The target was a lipoyl domain-containing protein from Actinomadura, or possibly a single domain of it.

Target sequence: MESALVPLVVPQLGTAMDEVAVSRWLVQVGDAVRRGDPVVEIEAAKATSELEAPVDGVVTAIHVAEDAEIEVGQLLAEFEDRS

Starting antibody Fv: VH: QVQLVQSGAEVKKPGSSVKVSCKASGGTSDYSTIGWVRQAPGQGLEWVGSVLPTLDVTNYARKFQGRVTITADKSSNIAYMELTSLRFEDTAVYYCARSDFDFPKSGGRSSFNTMEVWGQGTTVTVSS VL: QSALTQPPSASGSPGQSVTISCTGTYNNIGRFNFVSWYQQHAGKVPKLMIFEVSNRPSGVPDRFSGSKSGNTASLTVSGLQAEDEADYYCSSKDTRIQEYVFGGGTKLTVL

Predicted structure:
């Protein structure tokens, strides 16, 4: 029954991955999303990147608060796949 | 097909509270949001808040934060909206509306961010 | 006031087209595709006409269409018919404050 849960992790964004943080969540737990929707902004060295929903589904968990420092591979959120 | 049936009209005094119920019948989905929208006489629609019972998540418009509590009883398919410290300007028709993640639409698309099925409305009158 | 701005009224003659605007911000219209349109006849409950900017639910005639440009969404009613006389509300989700918001409504009159 766990096959529908899909993680969103911090990707490698480039060579400068020091001081990477969640800037803002664009969704909350319980939100419906479509694959490709922006869900979180992250900031590295004053550059902002958006991470996108990996599936059509529902946000089931958010593990990292706004302003928290993060690393490549860190789990940010989970989605139930409903495609 | 889903139908939403709301509790009957209420007349309340300022400073009191009201609790409106919304019972869903028909189809069900694991991820159904029940939203609450009100409409004062001659006025437009105003979102009050919502509940997603599956994850026990509620959201409230800032305007109502501290005065509204939205709950759901998943076993009975009834959602509730309670509004406290009533004022004359809370006089309105209160609608519940449902959004199912898997609700079929034109082209087979799902939408959780819309209000697809509406209850008949509950008139709440605040009068001294 | 309403978070989304609509004209208070619009009108057209049978067979013509009418476009109703809904203006908001980057965070509630421009950034995402969460705009919906609701029709409400006098004394009736609202009915979903358009979701996700431009999609029609089953049973809504194709003469109802939606679009957006920048921070302004539009509902176009073509081939106007007497039964289209109603109030129309846009709505969206504001992702900065995480609230659903409605426009103030537009009363459409068929002349």
């Amino acid at each position: 029954m766990e096959s529908a849960l899909v993680p969103l992790v911090v990707p490698q964004l480039g060579t400068a991955m020091d001081e990477v943080a969640v800037s803002r969540w664009l969704v909350q737990v319980g939100d419906a999303v479509r694959r490709g929707d922006p869900v979180v902004e992250i900031e590295a060295a004053k550059a902002t990147s958006e991470l996108e929903a990996p599936v059509d589904g529902v946000v089931t968990a958010i593990h990292v608060a706004e302003d928290a420092e993060i690393e490549v591979g860190q789990l940010l959120a989970e989605f139930e796949d409903r495609s | 097909q889903v139908q939403l049936v709301q509790s009957g009209a209420e007349v309340k005094k300022p400073g009191s509270s009201v609790k409106v119920s919304c019972k869903a019948s028909g189809g069900t989905s694991d991820y159904s949001t029940i939203g609450w929208v009100r409409q004062a006489p001659g006025q437009g629609l105003e979102w009050v808040g919502s509940v997603l019972p599956t994850l026990d998540v509620t959201n409230y418009a800032r305007k109502f934060q501290g005065r509204v509590t939205i709950t759901a009883d998943k076993s009975s398919n009834i959602a509730y909206m309670e509004l406290t410290s009533l004022r004359f300007e809370d006089t309105a028709v209160y609608y519940c509306a449902r959004s199912d993640f898997d609700f079929p639409k034109s082209g087979g698309r799902s939408s959780f961010n819309t209000m697809e099925v509406w209850g008949q409305g509950t008139t709440v009158t605040v009068s001294s | 006031q309403s978070a989304l701005t609509q004209p208070p009224s619009a009108s057209g003659s049978p067979g013509q087209s009418v476009t109703i605007s809904c203006t908001g911000t980057y965070n509630n219209i421009g950034r995402f595709n969460f705009v919906s349109w609701y029709q409400q006849h006098a004394g009736k409950v609202p009915k979903l006409m358009i979701f996700e900017v431009s999609n029609r639910p089953s049973g809504v005639p194709d003469r109802f269409s939606g679009s957006k440009s920048g921070n302004t969404a539009s509902l176009t009613v073509s081939g106007l018919q007497a039964e289209d006389e109603a109030d129309y509300y846009c709505s969206s989700k504001d992702t900065r404050i995480q609230e659903y918001v409605f426009g103030g409504g537009t009363k459409l009159t068929v002349l």

The site comprised target strands and loops around Arg24–Arg34, Pro38, Glu41, Glu50, Asp56–Thr60 and Glu80–Ser83. Numbering is sequential along each chain and follows no antibody scheme. All structures and binding changes came from a model's assessment of each variant's interface, not from measurement. Each step mutated the best design so far, termed the reference.

## Step 1

Alanine was put in place of heavy-chain Ser29, glutamate in place of heavy-chain Arg109 and phenylalanine in place of light-chain Arg31. Ser29 had grazed target Arg82, Arg109 had lain against target Arg34, and Arg31 had contacted target Leu26 and formed salt bridges with Glu41 and Glu50. For binding, the combination was predicted to be highly detrimental. No reliable pose emerged, but phenylalanine cannot pair with glutamates, which may have contributed.

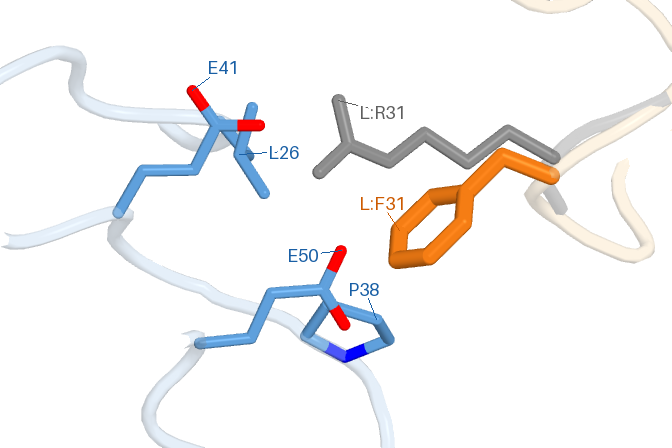
Phenylalanine (orange) in place of light-chain Arg31 (gray), overlaid on the reference pose, with target Leu26, Glu41 and Glu50 (blue). Dashes in these pictures mark polar contacts in a single prediction; a bond that most other predictions lack is treated as absent in the text.

## Step 2

The heavy chain received arginine in place of Lys105 and glycine in place of Ser111, and the light chain aspartate in place of Arg96. Lys105 had lacked a steady partner, while Ser111 had brushed target Arg34, and Arg96 target Arg24. The mutations made predicted binding stronger and were carried forward. Gly111 grazed target Ala32, Arg105 stayed free, and light-chain Gln98 lost a hydrogen bond to the target backbone. Asp96 remained only marginally in contact with Arg24, but may have replaced repulsion with attraction.

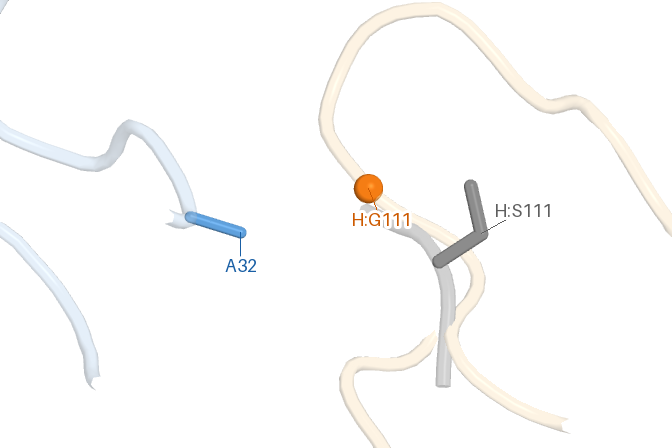
Glycine in place of heavy-chain Ser111, in the variant's pose, with target Ala32.

## Step 3

Methionine stood in place of heavy-chain Phe103, which had no persistent contact, and alanine in place of light-chain Gln98, which had rested on target Gln28. With these mutations, affinity was expected to fall sharply. Met103 found no partner, Ala98 scarcely reached Gln28, and light-chain Phe32 exchanged target Leu26 for Asp37. Alanine may have been too short to maintain CDR-L3 packing.

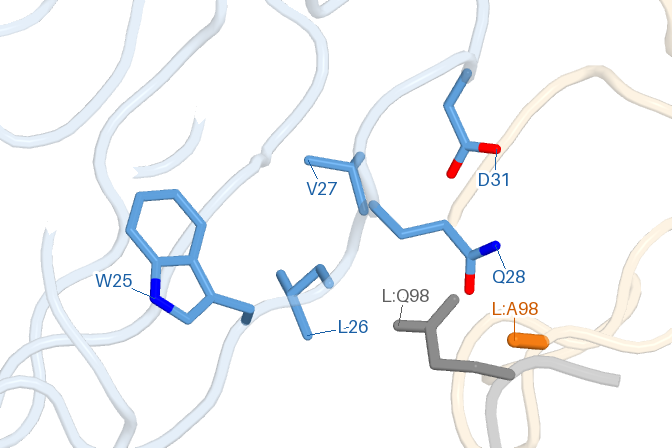
Alanine in place of light-chain Gln98, with target Trp25–Gln28.

## Step 4

Leucine was introduced in place of heavy-chain Asp30 and lysine in place of light-chain Glu52. The two acids had paired with target Arg82 and Arg34, respectively. The modelled effect was a severe impairment. The complex could not be placed confidently, plausibly because both arginines lost their counter-charges and lysine repelled Arg34.

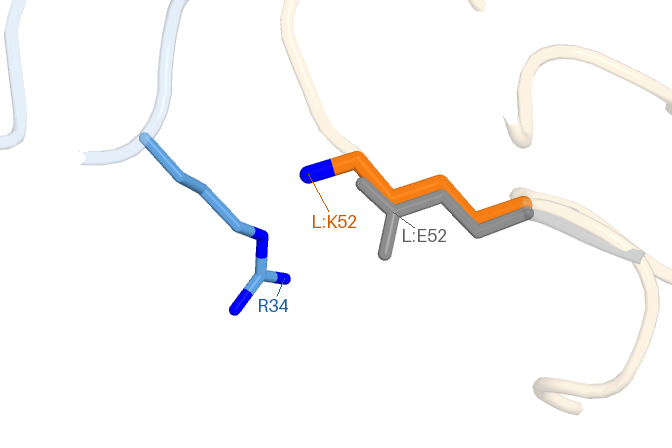
Lysine in place of light-chain Glu52, overlaid on the reference pose, with target Arg34.

## Step 5

This variant carried leucine in place of heavy-chain Arg109, a neighbour of target Arg34, and glutamine in place of light-chain Lys93, which had bonded to target Gln28 and Asp31. It appeared in the model to bind far less strongly than the reference. No dependable pose was obtained, although losing the salt bridge to Asp31 offered a likely explanation.

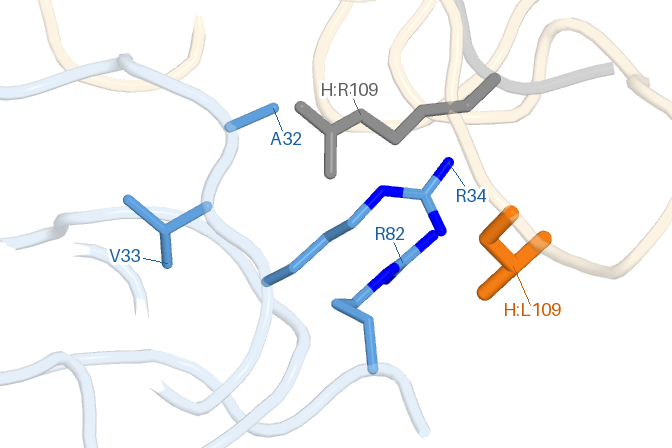
Leucine in place of heavy-chain Arg109, overlaid on the reference pose, with target Ala32–Arg34.

## Step 6

Heavy-chain CDR-H3 received asparagine in place of the unengaged Ser106 and glutamine in place of Arg109, near target Arg34. Next to the reference, the variant was predicted to bind worse. Neither new residue held a steady contact. Removing a like-charge pairing might have been expected to help, so the contacts did not explain the result.

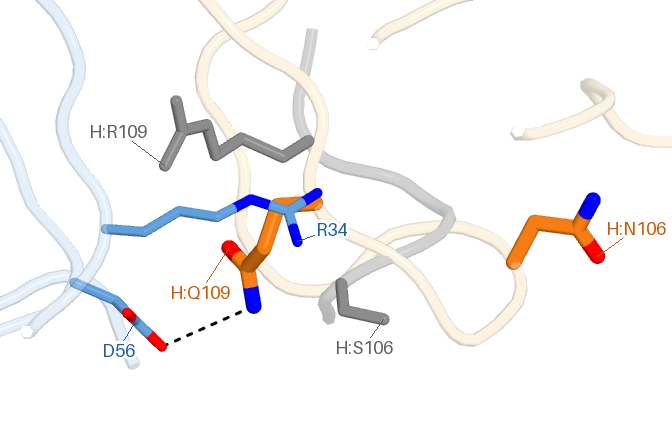
Glutamine and asparagine in place of heavy-chain Arg109 and Ser106, in the variant's pose, with target Arg34 and Asp56.

## Step 7

Alanine was put in place of heavy-chain Val57, which had leaned on target Val29, and aspartate in place of light-chain Asn33, which had no stable partner. The pair was computed to benefit binding and entered the reference. Ala57 still met Val29, Asp33 remained free, and light-chain Gln98 gained contact with target Val27. The benefit may have come indirectly, through a small adjustment in fit.

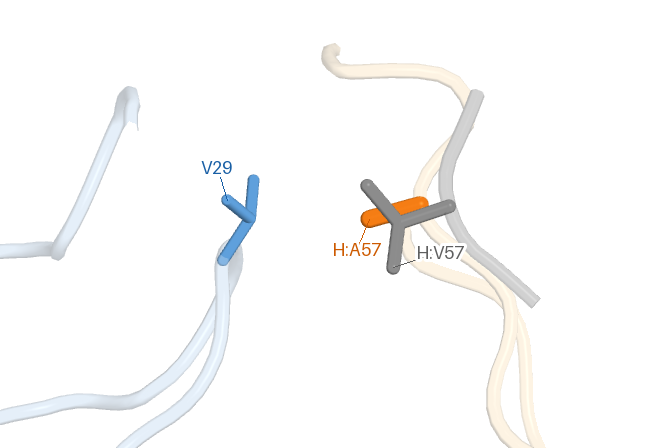
Alanine in place of heavy-chain Val57, with target Val29.

## Step 8

Tyrosine stood in place of heavy-chain Leu55, and leucine in place of both heavy-chain Phe101 and light-chain Gln98. On the target, Leu55 had touched Thr60; Phe101 had covered Asp31, Ala32 and Val58; and Gln98 had engaged Val27, Gln28 and the Trp25 backbone. Together the mutations weakened predicted binding. Tyr55 added target Val58 and a hydrogen bond to Glu80, Leu101 kept only Ala32, and Leu98 lay along Leu26–Gln28. Light-chain Glu52 lost its bridge to target Arg34, perhaps outweighing the gains.

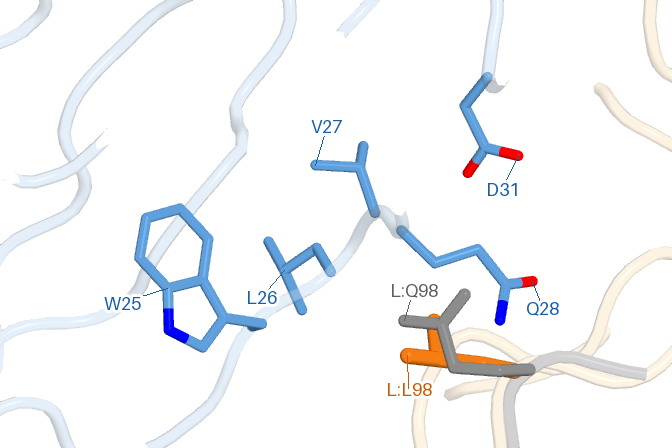
Leucine in place of light-chain Gln98, with target Trp25–Gln28.

## Step 9

The heavy chain received tyrosine in place of Leu52, aspartate in place of Asn59 and serine in place of Arg109. These had respectively covered target Gly30, hydrogen-bonded to Gln28, and skimmed Arg34 and Asp56. Affinity was expected to decrease greatly as a result. Without a trustworthy pose, crowding at Gly30 and an unwelcome charge beside Gln28 remained conjectures.

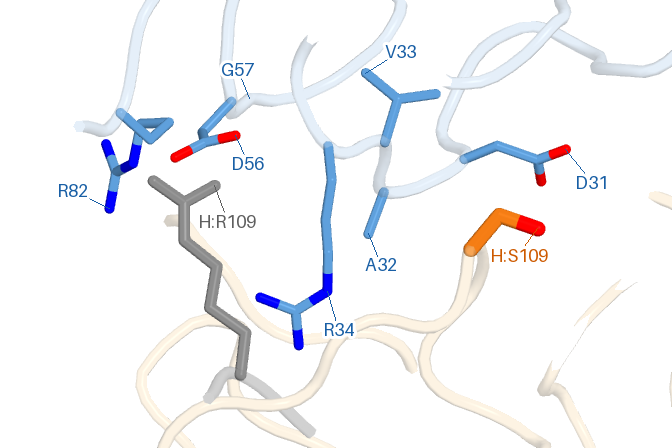
Serine in place of heavy-chain Arg109, overlaid on the reference pose, with target Arg34 and Asp56.

## Step 10

The heavy-chain mutations were threonine in place of Tyr31, isoleucine in place of Leu55 and aspartate in place of Asn59. Tyr31 had lain across target Val58, Glu80 and Arg82, hydrogen-bonding to Glu80, while the others had met Thr60 and Gln28. The prediction was a large impairment, with no settled pose. Threonine probably could not span the surface that tyrosine had covered, although its effect was not isolated.

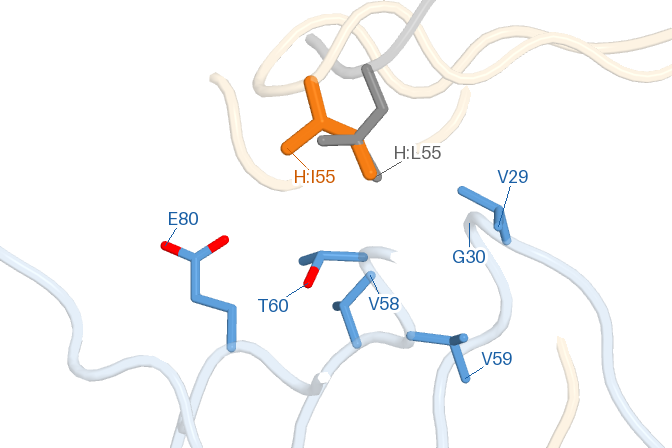
Isoleucine in place of heavy-chain Leu55, with target Val58–Thr60.

## Step 11

Light-chain CDR-L3 received valine in place of Thr95, which had brushed target Trp25 and Leu26, and tryptophan in place of Gln98, the partner of target Trp25, Val27 and Gln28. The modelled variant seemed to bind less strongly than the reference. Val95 remained peripheral, and Trp98 kept the backbone hydrogen bond but shifted its packing from Val27 to Trp25. The bulky ring may have fitted this stretch less well.

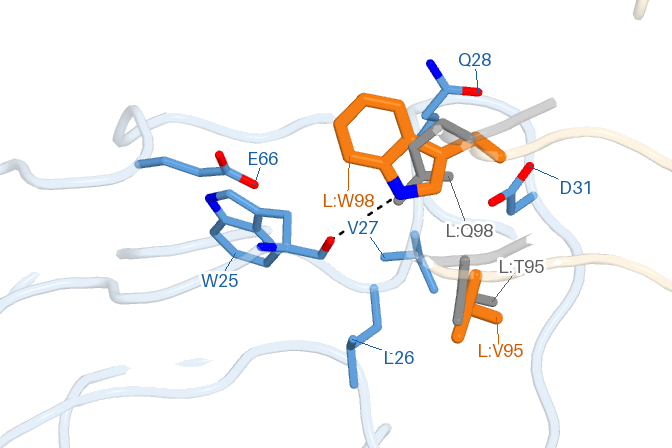
Tryptophan and valine in place of light-chain Gln98 and Thr95, with target Trp25–Gln28.

## Step 12

The heavy chain carried tyrosine in place of Leu55, which had rested on target Thr60, and proline in place of the unengaged Ser110. Compared with the reference, computed binding was worse. Tyr55 again reached target Val58 and Glu80, and Pro110 met Ala32, but heavy-chain Tyr31 lost Val58. The two tyrosines may have competed for one patch.

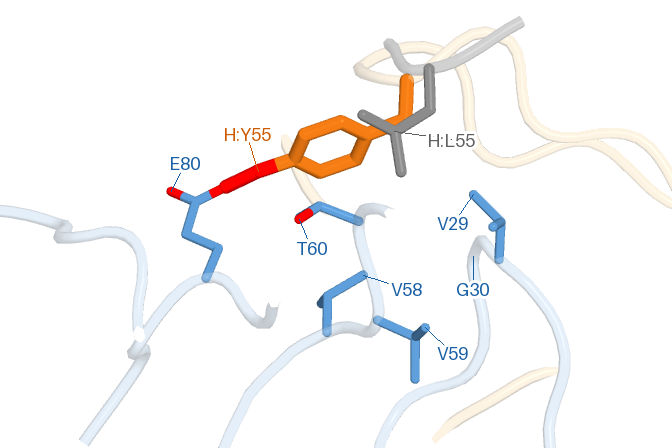
Tyrosine in place of heavy-chain Leu55, with target Val58, Thr60 and Glu80.

## Step 13

Phenylalanine was put in place of heavy-chain Leu55, tyrosine in place of heavy-chain Phe112 and lysine in place of light-chain Glu52. Leu55 had contacted target Thr60, Phe112 target Gly30 and Asp31, and Glu52 target Arg34. The set was predicted to be strongly detrimental to binding. As in step 4, the pose was uncertain, and a lysine facing Arg34 was a plausible cause.

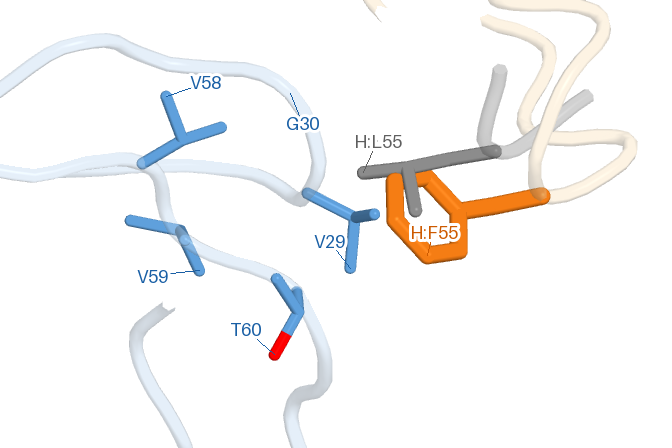
Phenylalanine in place of heavy-chain Leu55, with target Val58–Thr60.

## Step 14

Isoleucine stood in place of heavy-chain Leu55, beside target Thr60, and arginine in place of light-chain Phe32, which had covered target Leu26 and Pro38. This made modelled binding much weaker. Ile55 only skimmed the surface, while Arg32 bonded to target Asp37 and the Pro38 backbone but left Leu26. The new polar bonds apparently did not repay the lost packing.

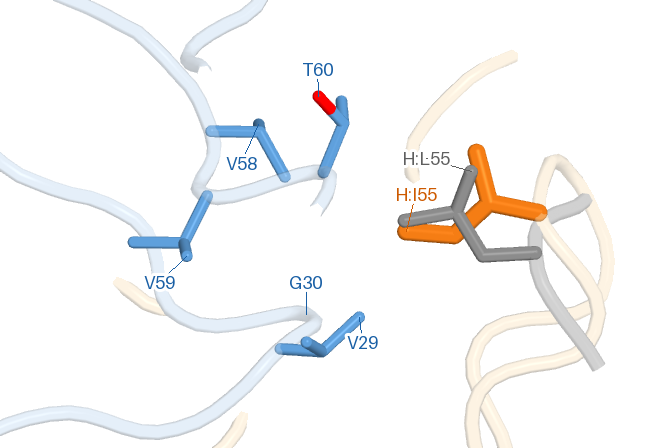
Isoleucine in place of heavy-chain Leu55, with target Val29, Gly30 and Thr60.

## Step 15

Valine returned in place of heavy-chain Ala57, against target Val29. The light chain received aspartate in place of Glu52, paired with target Arg34, and methionine in place of Thr95, near target Trp25 and Leu26. With these mutations, affinity was expected to drop steeply. The Val29 contact and Arg34 bridge persisted, and Met95 settled on target Leu26 and Val27, but light-chain Gln98 lost Val27 and its hydrogen bond to Trp25. Methionine may have displaced it, or the shorter aspartate may have shifted the pose.

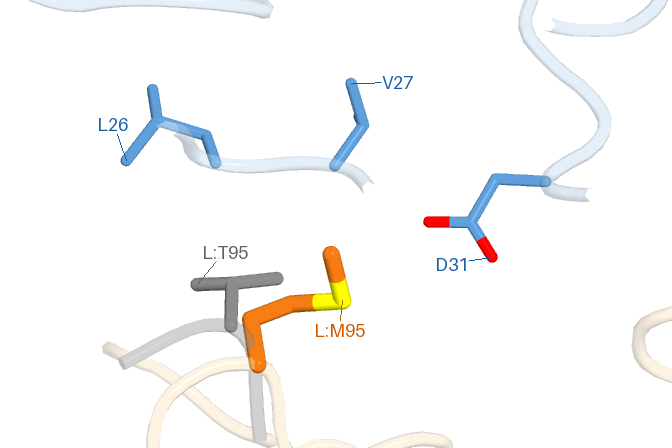
Methionine in place of light-chain Thr95, with target Leu26, Val27 and Asp31.

## Step 16

Leucine was introduced in place of both heavy-chain Phe101 and light-chain Gln98, with glycine in place of heavy-chain Arg109. The first two had held the contacts described in step 8, and Arg109 had grazed target Arg34 and Asp56. Next to the reference, the variant was predicted to bind better, and it was retained. Leu101 met target Ala32, Leu98 lined target Leu26–Gln28, and Gly109 had no steady contact. Because step 8 shared both leucines, the difference lay in keeping heavy-chain Leu55, gaining Gly109, or both. Glycine may have allowed CDR-H3 to settle differently.

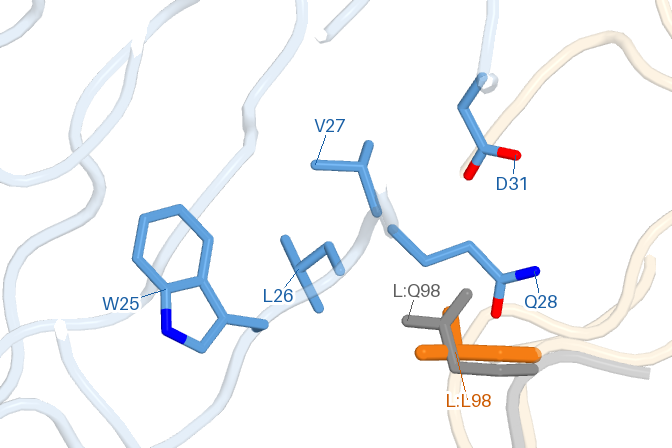
Leucine in place of light-chain Gln98, with target Trp25–Gln28 and Asp31.

## The resulting interface

Step 16 gave the best design, predicted to bind far better than the start. It carried heavy-chain Ala57, Leu101, Arg105, Gly109 and Gly111, and light-chain Asp33, Asp96 and Leu98.

Final sequence: VH: QVQLVQSGAEVKKPGSSVKVSCKASGGTSDYSTIGWVRQAPGQGLEWVGSVLPTLDATNYARKFQGRVTITADKSSNIAYMELTSLRFEDTAVYYCARSDLDFPRSGGGSGFNTMEVWGQGTTVTVSS VL: QSALTQPPSASGSPGQSVTISCTGTYNNIGRFDFVSWYQQHAGKVPKLMIFEVSNRPSGVPDRFSGSKSGNTASLTVSGLQAEDEADYYCSSKDTDILEYVFGGGTKLTVL

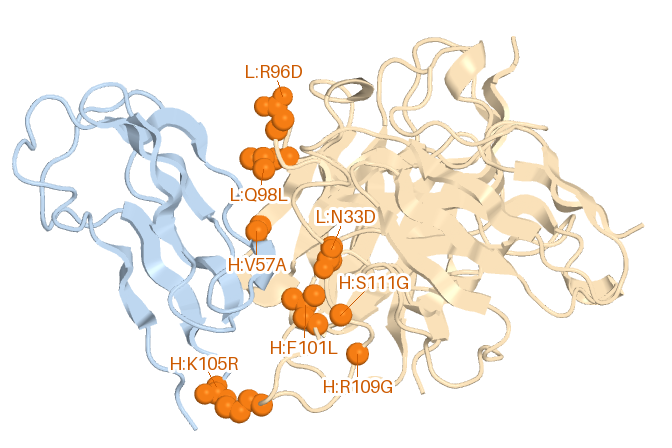
The final complex, with the target pale blue, the binder pale orange and side chains differing from the start as orange spheres.

Since mutations always came in groups, preferences at single positions remained inferences. The predictions favored complementary charges: acids at heavy-chain 30 and light-chain 52 and 96 faced target Arg82, Arg34 and Arg24, respectively. Light-chain Arg31 paired with target Glu41 and Glu50, and light-chain Lys93 with target Asp31.

They also favored nonpolar packing between these charges. Heavy-chain Tyr31, Phe103 and Phe112 supplied aromatic rings around target Val58 and Ala32, beside heavy-chain Leu101, and light-chain Phe32 covered target Pro38. Aliphatic residues at heavy-chain 52, 55 and 57 suited target Gly30, Thr60 and Val29, as light-chain Leu98 suited target Leu26–Gln28. Glycines at heavy-chain 109 and 111 accompanied predicted gains.

The predictions disfavored variants that removed salt bridges, replaced heavy-chain Leu55 or light-chain Glu52, put aspartate at heavy-chain 59, or made light-chain 98 very small or very bulky. New contacts were generally not favored when they came at the cost of established ones.